Interviewer: The target is a thioredoxin from an unclassified Methanosarcinaceae, with this sequence: MSLELIDFSATWCGPCRMQKPILDELEKKYADKVNFRVVDIDELPDMARAFNIHAVPTLVVLVDGKEVSRFVGVSSKEKLETEIGKYL

The starting design is a 91-residue minibinder: NLREVELRASARMTQIRQLMRDHADEAREARRIADELKAAMAAESPEAYDAYFRLSRHVYEREDDPLFAELAEILMEFMPLYDRVVRLRAQ

Structure prediction before any mutation:
């Protein structure tokens, strides 16, 4: 089973900068169990389109390559930990 | 709970539009996009997401200006609410 969290982000996105330290903390704690990835929507627009990304930041949780949930806007560490915990 | 989330999202849209009216010259392009967003929201059109994206990019690119910094804070609160409205309506 693979568990991935994709952070769809952009360089012009102030709220994305607020999200980053939360994701850094989660990565320190869960890197051995969760694959963390950042996708810049301007650098990889086809990927943003494939996931129907309409706002940044948007966090997408994938289990075995399949989207199981997403979070639009800045999300708390607690909210993200609760979701990740379902699949650990 | 849909009605409550709709009212909260609408309140943020009202705040944004009032702030833009109070600074009409500075906010001219942002107002144009916000008008498109409000119209698409009323029509429950997927075009609302496209309008939101254009508005948020316009605002966040200018957040060193005090007006746009304030708009950015309200927009950050608005989008999760509106996304939830859309998701609840789909149920």
């Amino acid at each position: 089973m693979s568990l991935e969290l994709i952070d769809f982000s952009a360089t012009w996105c102030g709220p994305c900068r607020m999200q980053k330290p939360i994701l850094d903390e989660l990565e320190k704690k869960y890197a051995d169990k969760v694959n963390f990835r950042v996708v810049d929507i301007d650098e990889l627009p086809d990927m943003a389109r494939a996931f129907n990304i309409h706002a940044v930041p948007t966090l997408v949780v994938l289990v075995d390559g399949k989207e199981v949930s997403r979070f639009v806007g800045v999300s708390s560490k607690e909210k993200l930990e609760t979701e990740i915990g379902k699949y650990l | 709970n849909l009605r409550e989330v709709e009212l909260r999202a609408s309140a943020r849209m009202t705040q944004i539009r009032q702030l833009m009216r109070d600074h009409a010259d500075e906010a001219r392009e942002a107002r144009r996009i916000a008008d498109e967003l409000k119209a698409a929201m009323a029509a429950e059109s997927p075009e609302a997401y496209d309008a939101y994206f254009r508005l948020s990019r316009h605002v966040y690119e200018r957040e060193d200006d005090p007006l746009f910094a304030e708009l950015a804070e309200i927009l950050m609160e608005f989008m999760p609410l509106y996304d939830r409205v859309v998701r609840l309506r789909a149920q």

How does it sit on the target?

Designer: Mainly through its third and fourth helices. From helix 3, Phe53, Arg57, Tyr60 and Glu61 surround the target's Trp12, while Tyr49 and Tyr52 meet the target's His54 and Ala55. From helix 4, Met76 lies against the target's Pro15, Met18 and Val74, and Met79 and Asp83 reach its Val72. Salt bridges join binder Arg57 to target Asp42, and binder Glu63 to target Arg17. Every structure and effect here is predicted, and none comes from measurement.

Interviewer: If arginine 57 to glutamine and aspartate 83 to leucine were the only changes to the binder, would binding stay the same?

Designer: No, it is predicted to fall sharply. Arg57 lies against the target's Trp12 and pairs with its Asp42, and Asp83 touches its Val72. With both replaced, the candidate has no reliable docked position. Two charges go at once, and I can't divide the blame. The starting design remains the parent sequence, the best so far, on which each candidate builds.

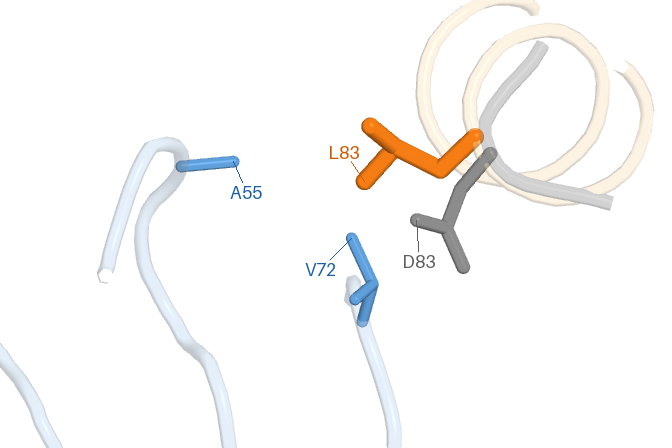
Aspartate 83 to leucine near target Ala55 and Val72, overlaid on the earlier pose, with the old side chain gray, the new one orange and target residues blue. In every panel, a dashed line is a polar contact in that particular model; the discussion ignores those that don't recur across predictions.

Interviewer: Can you tell me whether arginine 21 to lysine damages the interface?

Designer: No, predicted binding holds about level. Position 21 is in helix 1, where neither side chain makes lasting contact with the target, and the positive charge is preserved. The parent sequence keeps arginine.

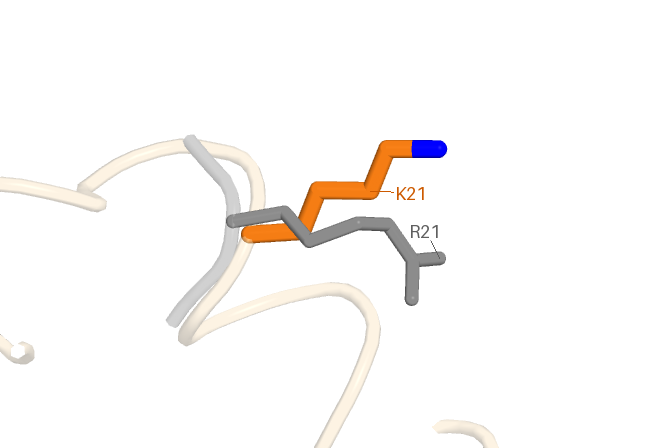
Arginine 21 to lysine, with no target residue close enough to draw.

Interviewer: Gain, loss or no change from tyrosine 49 to serine with valine 85 to isoleucine?

Designer: A large predicted gain. Where Tyr49 rests its ring on the target's His54, serine makes a hydrogen bond to it. Binder Phe53 gains contact with the target's Ile53, Ala55 and Val56, although the Arg57 salt bridge disappears. Position 85, in helix 4, has no persistent target contact either way. The smaller serine may let helix 3 settle closer, but neither mutation is tested alone. Both enter the parent sequence.

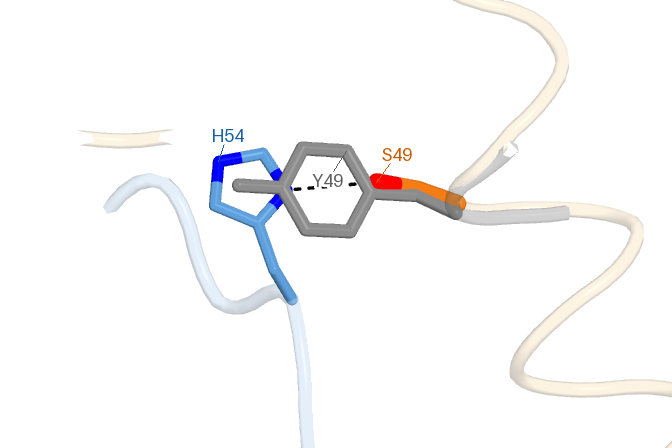
Tyrosine 49 to serine beside target His54, with the old binder overlaid on the new pose.

Interviewer: I'd like to know whether phenylalanine 53 to leucine tends to improve or spoil binding.

Designer: It tends to spoil it in the prediction. The ring spans the target's Trp12, Ile41 and the stretch from Ile53 to Val56. Leucine keeps Ile41, His54 and Ala55 but loses the rest, and binder Met79 leaves the target's Pro57. The Arg57 salt bridge returns, yet the candidate still falls behind. Leucine is probably too small for this hollow, so phenylalanine stays.

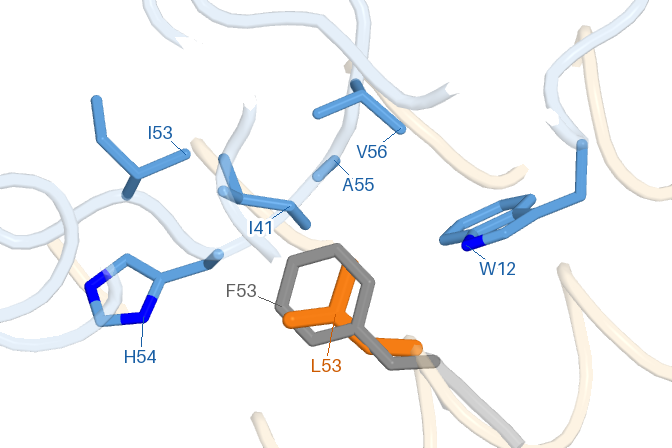
Phenylalanine 53 to leucine among target Trp12, Ile41, Ile53, His54, Ala55 and Val56.

Interviewer: Would tyrosine 60 to threonine bind better or worse than the parent sequence?

Designer: Far worse, by prediction. Tyr60, in helix 3, covers the target's Trp12 and Pro15, ring-shaped residues that suit an aromatic partner. With threonine, no convincing pose emerges, presumably because a short, branched side chain cannot cover that surface. Tyrosine is retained.

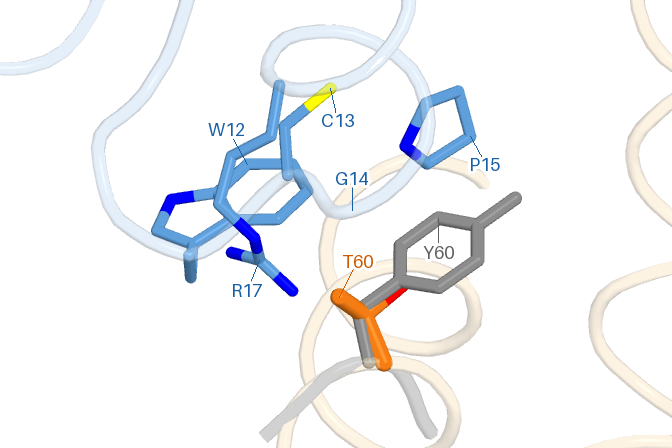
Tyrosine 60 to threonine near target Trp12, Cys13, Gly14, Pro15 and Arg17.

Interviewer: Is arginine 57 to leucine going to bind worse?

Designer: Yes, it is expected to be much worse, with the docking left uncertain. In this parent sequence Arg57 has no salt bridge to lose, but it still lies on the target's Trp12. Arginine's long chain and flat, charged tip can suit a tryptophan ring, which may be what leucine lacks. The earlier candidate with glutamine here fits that reading, though it carries another mutation. Arginine stays.

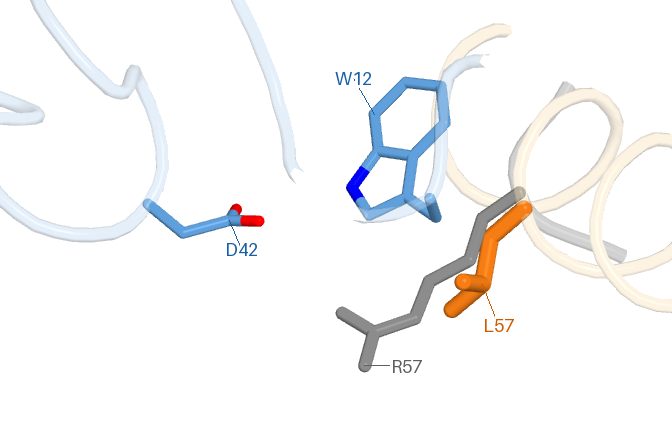
Arginine 57 to leucine near target Trp12 and Asp42.

Interviewer: If tyrosine 82 to methionine were the only difference, would binding remain the same?

Designer: No, it is predicted to decrease. Tyr82, in helix 4, only grazes the target's His54, and methionine makes no stable contact. Binder Ser49 gains packing on His54, but Met79 loses the target's Val56, Pro57 and Val72. I infer that the tyrosine helps position its helix, so a light contact can understate a residue's role. The mutation is dropped.

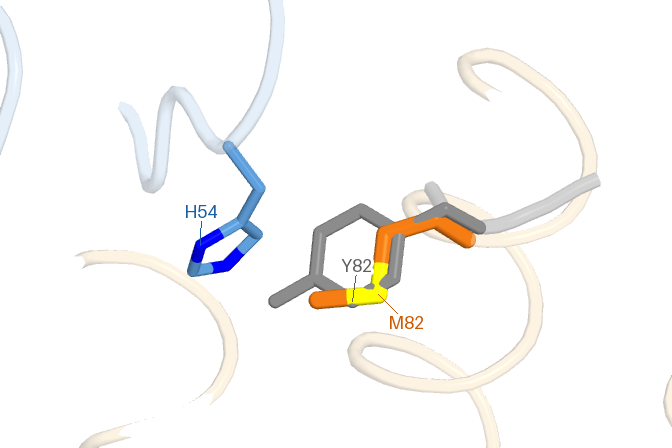
Tyrosine 82 to methionine near target His54.

Interviewer: Could you tell me whether aspartate 83 to glutamate harms the interface?

Designer: Yes, predicted binding suffers badly. Glutamate keeps aspartate's contact with the target's Val72 and adds a salt bridge to its Arg70, so the contacts don't explain the loss. A new charge pair is no guarantee of improvement. The parent sequence keeps aspartate.

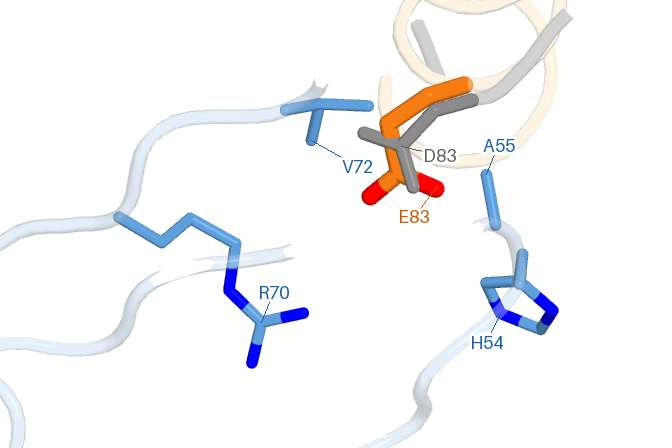
Aspartate 83 to glutamate near target His54, Ala55, Arg70 and Val72.

Interviewer: Gain, loss or no change from tyrosine 60 to aspartate with glutamate 61 to asparagine?

Designer: A large predicted loss. Both original residues touch the target's Trp12, Tyr60 also covers its Pro15, and the candidate cannot be placed with confidence. As with threonine, removing the ring at 60 could be enough to account for this, so it says little about Glu61 itself. Neither mutation is kept.

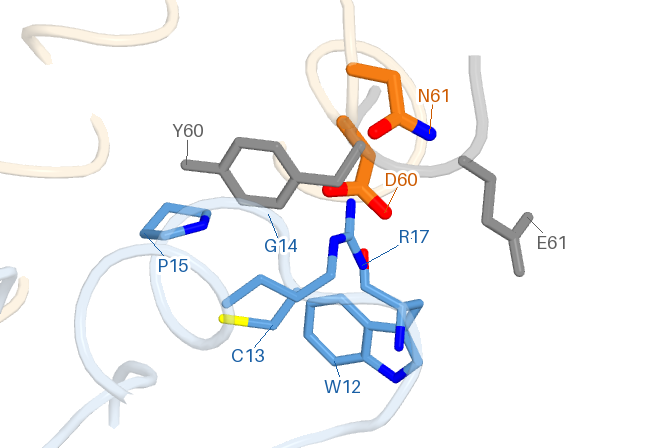
Tyrosine 60 to aspartate and glutamate 61 to asparagine, overlaid on the earlier pose near target Trp12, Cys13, Gly14, Pro15 and Arg17.

Interviewer: Does proline 80 to aspartate tend to improve or spoil binding?

Designer: It is predicted to spoil it severely. Either residue only brushes the target's Val72 from helix 4, so contacts offer little explanation. Proline may shape the helix in a useful way, or a charge may be unwelcome beside valine. Proline stays.

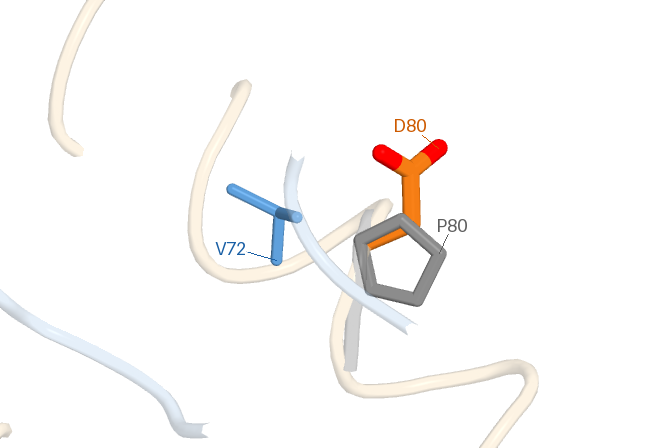
Proline 80 to aspartate beside target Val72.

Interviewer: Would phenylalanine 53 to alanine bind better or worse than the parent sequence?

Designer: Much worse, as modelled. Of the ring's broad contact with the target's Trp12, Ile41 and Ile53 through Val56, only a faint touch on Trp12 survives. Leucine costs something and alanine costs more, which suggests that filling this space matters. The parent sequence is unchanged.

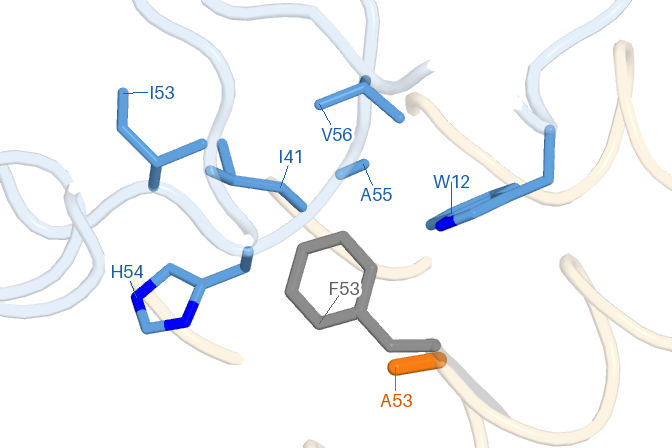
Phenylalanine 53 to alanine among target Trp12, Ile41, Ile53, His54, Ala55 and Val56.

Interviewer: Is phenylalanine 53 to leucine with methionine 79 to alanine going to bind worse?

Designer: No, about equally in the prediction. Leu53 again reaches only the target's Ile41, His54 and Ala55. In helix 4, Met79 contacts the target's Pro15, Ala55, Val56, Pro57 and Val72, whereas alanine just skims Ala55 and Val72. Binder Ser49 and Pro80 gain packing on His54 and Val72, respectively. Since leucine alone is a loss, the alanine seems to compensate, but the pair isn't adopted.

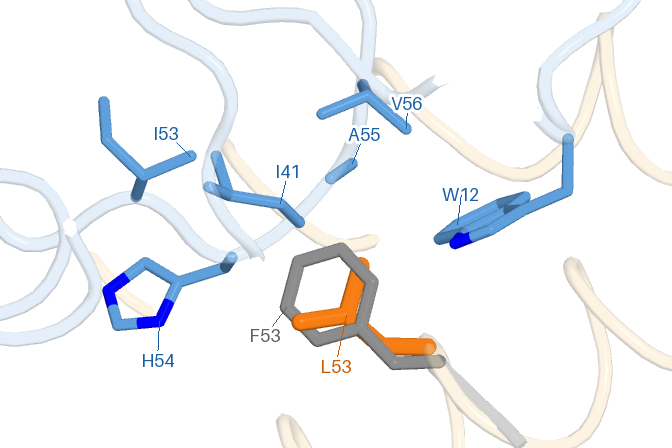
Phenylalanine 53 to leucine in the double mutant, among target Trp12, Ile41, Ile53, His54, Ala55 and Val56.

Interviewer: If serine 56 to lysine were the only difference, would binding remain the same?

Designer: No, it is expected to drop steeply. The binder's Ser56 sits in helix 3 against the target's Trp12, and with lysine there is no dependable pose. A long, charged side chain probably has no room there. Serine is kept.

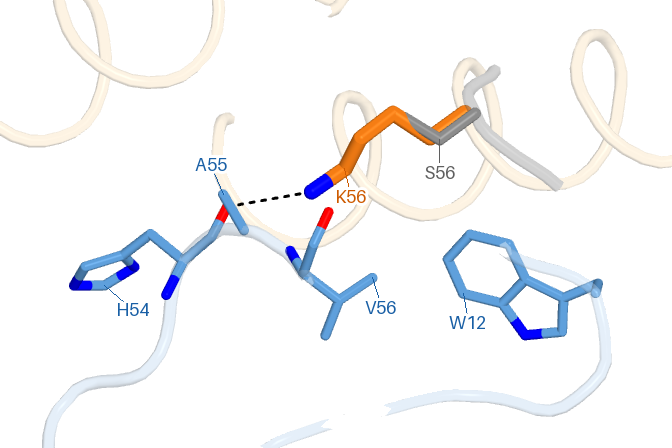
Serine 56 to lysine near target Trp12, His54, Ala55 and Val56.

Interviewer: Can you tell me whether methionine 79 to alanine, on its own, damages the interface?

Designer: No, it is predicted to benefit binding. Methionine's broad contact shrinks to a light touch on the target's Ala55 and Val72, while binder Pro80 now packs against Val72. Perhaps methionine props the surfaces apart and alanine lets helix 4 sit more comfortably. That would also explain how it offsets leucine at 53. Ala79 joins the parent sequence.

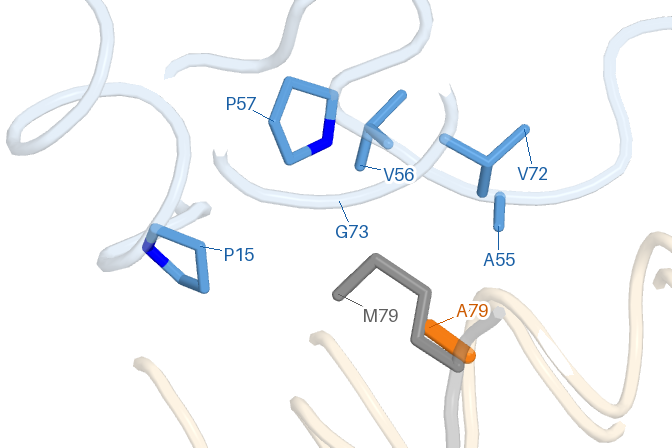
Methionine 79 to alanine near target Pro15, Ala55, Val56, Pro57, Val72 and Gly73.

Interviewer: Gain, loss or no change from valine 86 to isoleucine?

Designer: No real change is predicted. Both branched, nonpolar side chains meet the target's His54 from helix 4, and the extra carbon seems to add nothing. Valine stays.

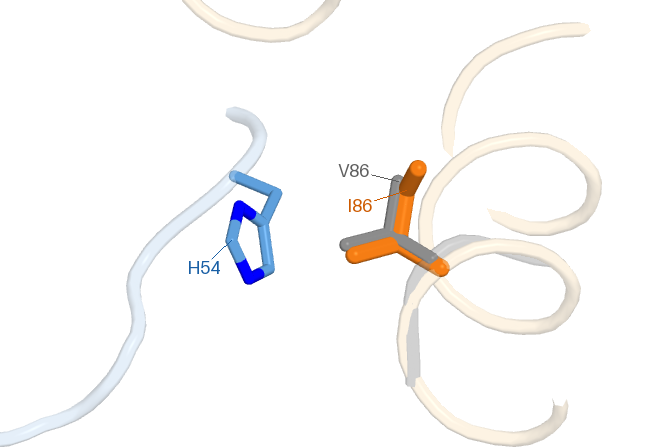
Valine 86 to isoleucine beside target His54.

Interviewer: I'd like to know whether phenylalanine 68 to methionine with methionine 76 to glutamate improves or spoils binding.

Designer: The pair is predicted to spoil it badly. Position 68, in helix 4, stays off the target in both forms. Met76 lies on the target's Pro15 and Met18, and glutamate loses those contacts. A charge facing that nonpolar patch is a plausible cause, but the change at 68 could also disturb the binder's fold. Both are discarded.

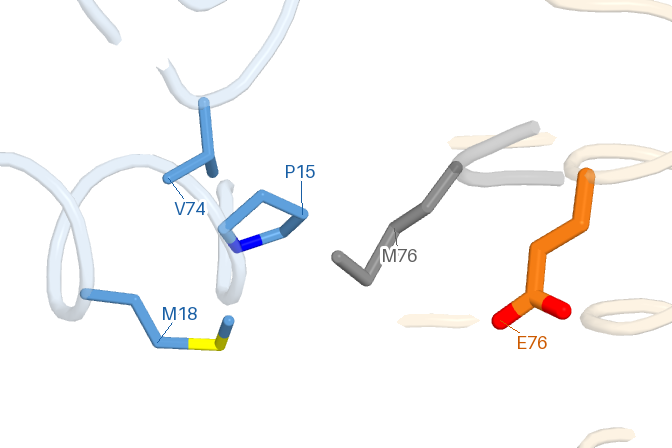
Methionine 76 to glutamate near target Pro15, Met18 and Val74.

Interviewer: Would valine 5 to leucine bind better or worse than the parent sequence?

Designer: Neither; the prediction is about the same. This is a conservative swap in helix 1, with no sustained target contact before or after. It isn't carried forward.

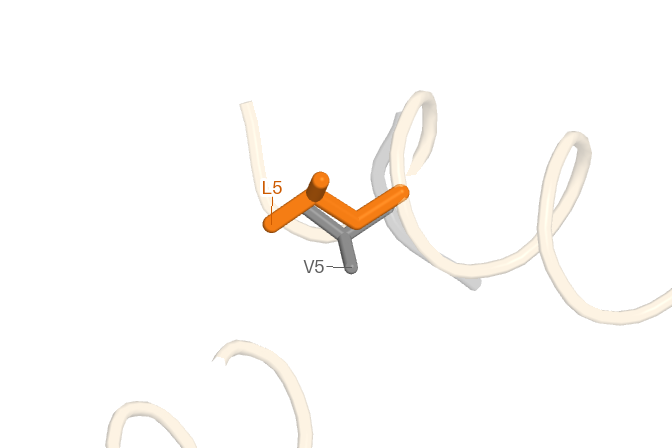
Valine 5 to leucine, with no target residue close enough to draw.

Interviewer: Is glutamate 63 to tyrosine going to bind worse?

Designer: Yes, far worse in the prediction. From its loop, Glu63 now only brushes the target's Gly14 and Arg17. Tyrosine grazes the target's Met18 instead, while binder Met76 loses Met18 and Tyr52 picks up His54. The ring may disturb Met76's packing, and losing a negative charge near Arg17 may also matter. Glutamate remains.

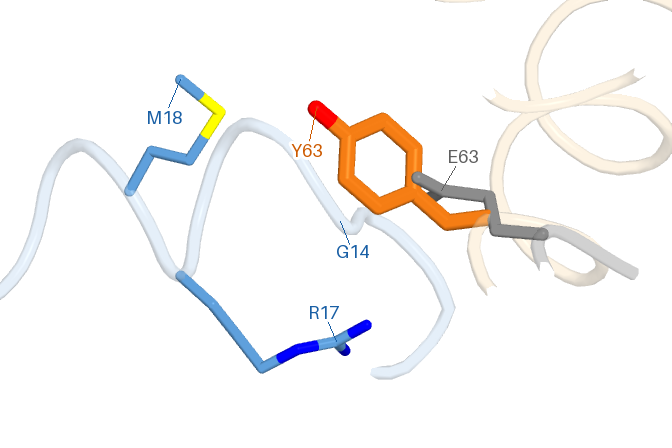
Glutamate 63 to tyrosine near target Gly14, Arg17 and Met18.

Interviewer: If tyrosine 52 to phenylalanine were the only difference, would binding remain the same?

Designer: No, it is predicted to increase. Both rings rest on the target's Ala55 from helix 3, so the contacts don't reveal why. Removing the hydroxyl may spare the cost of partly burying a polar group. Phe52 enters the parent sequence.

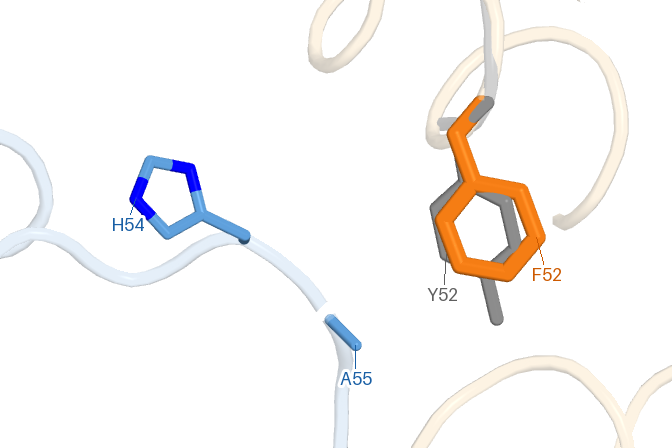
Tyrosine 52 to phenylalanine near target His54 and Ala55.

Interviewer: Which design comes out best overall?

Designer: That last candidate, carrying Ser49, Phe52, Ala79 and Ile85. It is predicted to bind far better than the starting design, with a confidently modelled interface.

Its sequence is: NLREVELRASARMTQIRQLMRDHADEAREARRIADELKAAMAAESPEASDAFFRLSRHVYEREDDPLFAELAEILMEFAPLYDRIVRLRAQ

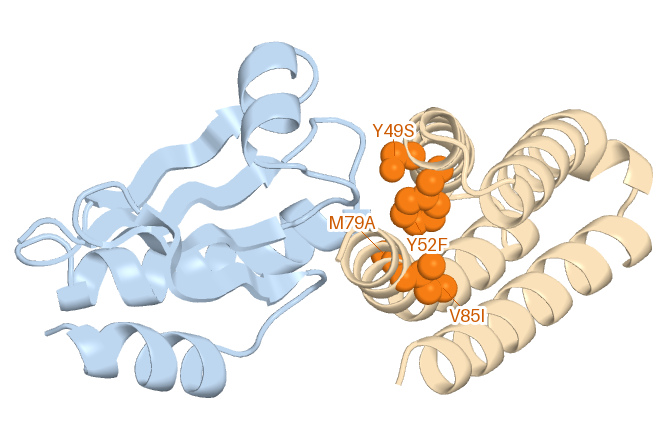
The final complex, with the target pale blue, the binder pale orange and the side chains that differ from the start as orange spheres.

Interviewer: So what does this target want from a binder?

Designer: The predictions favor close packing around the target's Trp12, Pro15 and the loop from Ile53 to Val56. On binder helix 3, that means phenylalanine filling the hollow at 53, tyrosine at 60 over Trp12, Cys13 and Pro15, and arginine at 57 and a small serine at 56 against Trp12. They prefer phenylalanine at 52 on the target's Ala55, and support serine at 49 hydrogen bonding to its His54, though that mutation comes only alongside Ile85.

On helix 4, they favor a small alanine at 79, proline at 80 and aspartate at 83 by the target's Val72, and tyrosine at 82 and valine or isoleucine at 86 by its His54. Methionine at 76 appears to suit the target's Pro15 and Met18.

They argue against shrinking the rings at 53 or 60, putting lysine at 56 or leucine at 57, trading the loop's Glu63 for tyrosine, and placing acids at 80 or, less certainly, 76. An extra salt bridge or a longer list of contacts is not enough for a predicted gain, and fit seems to matter more.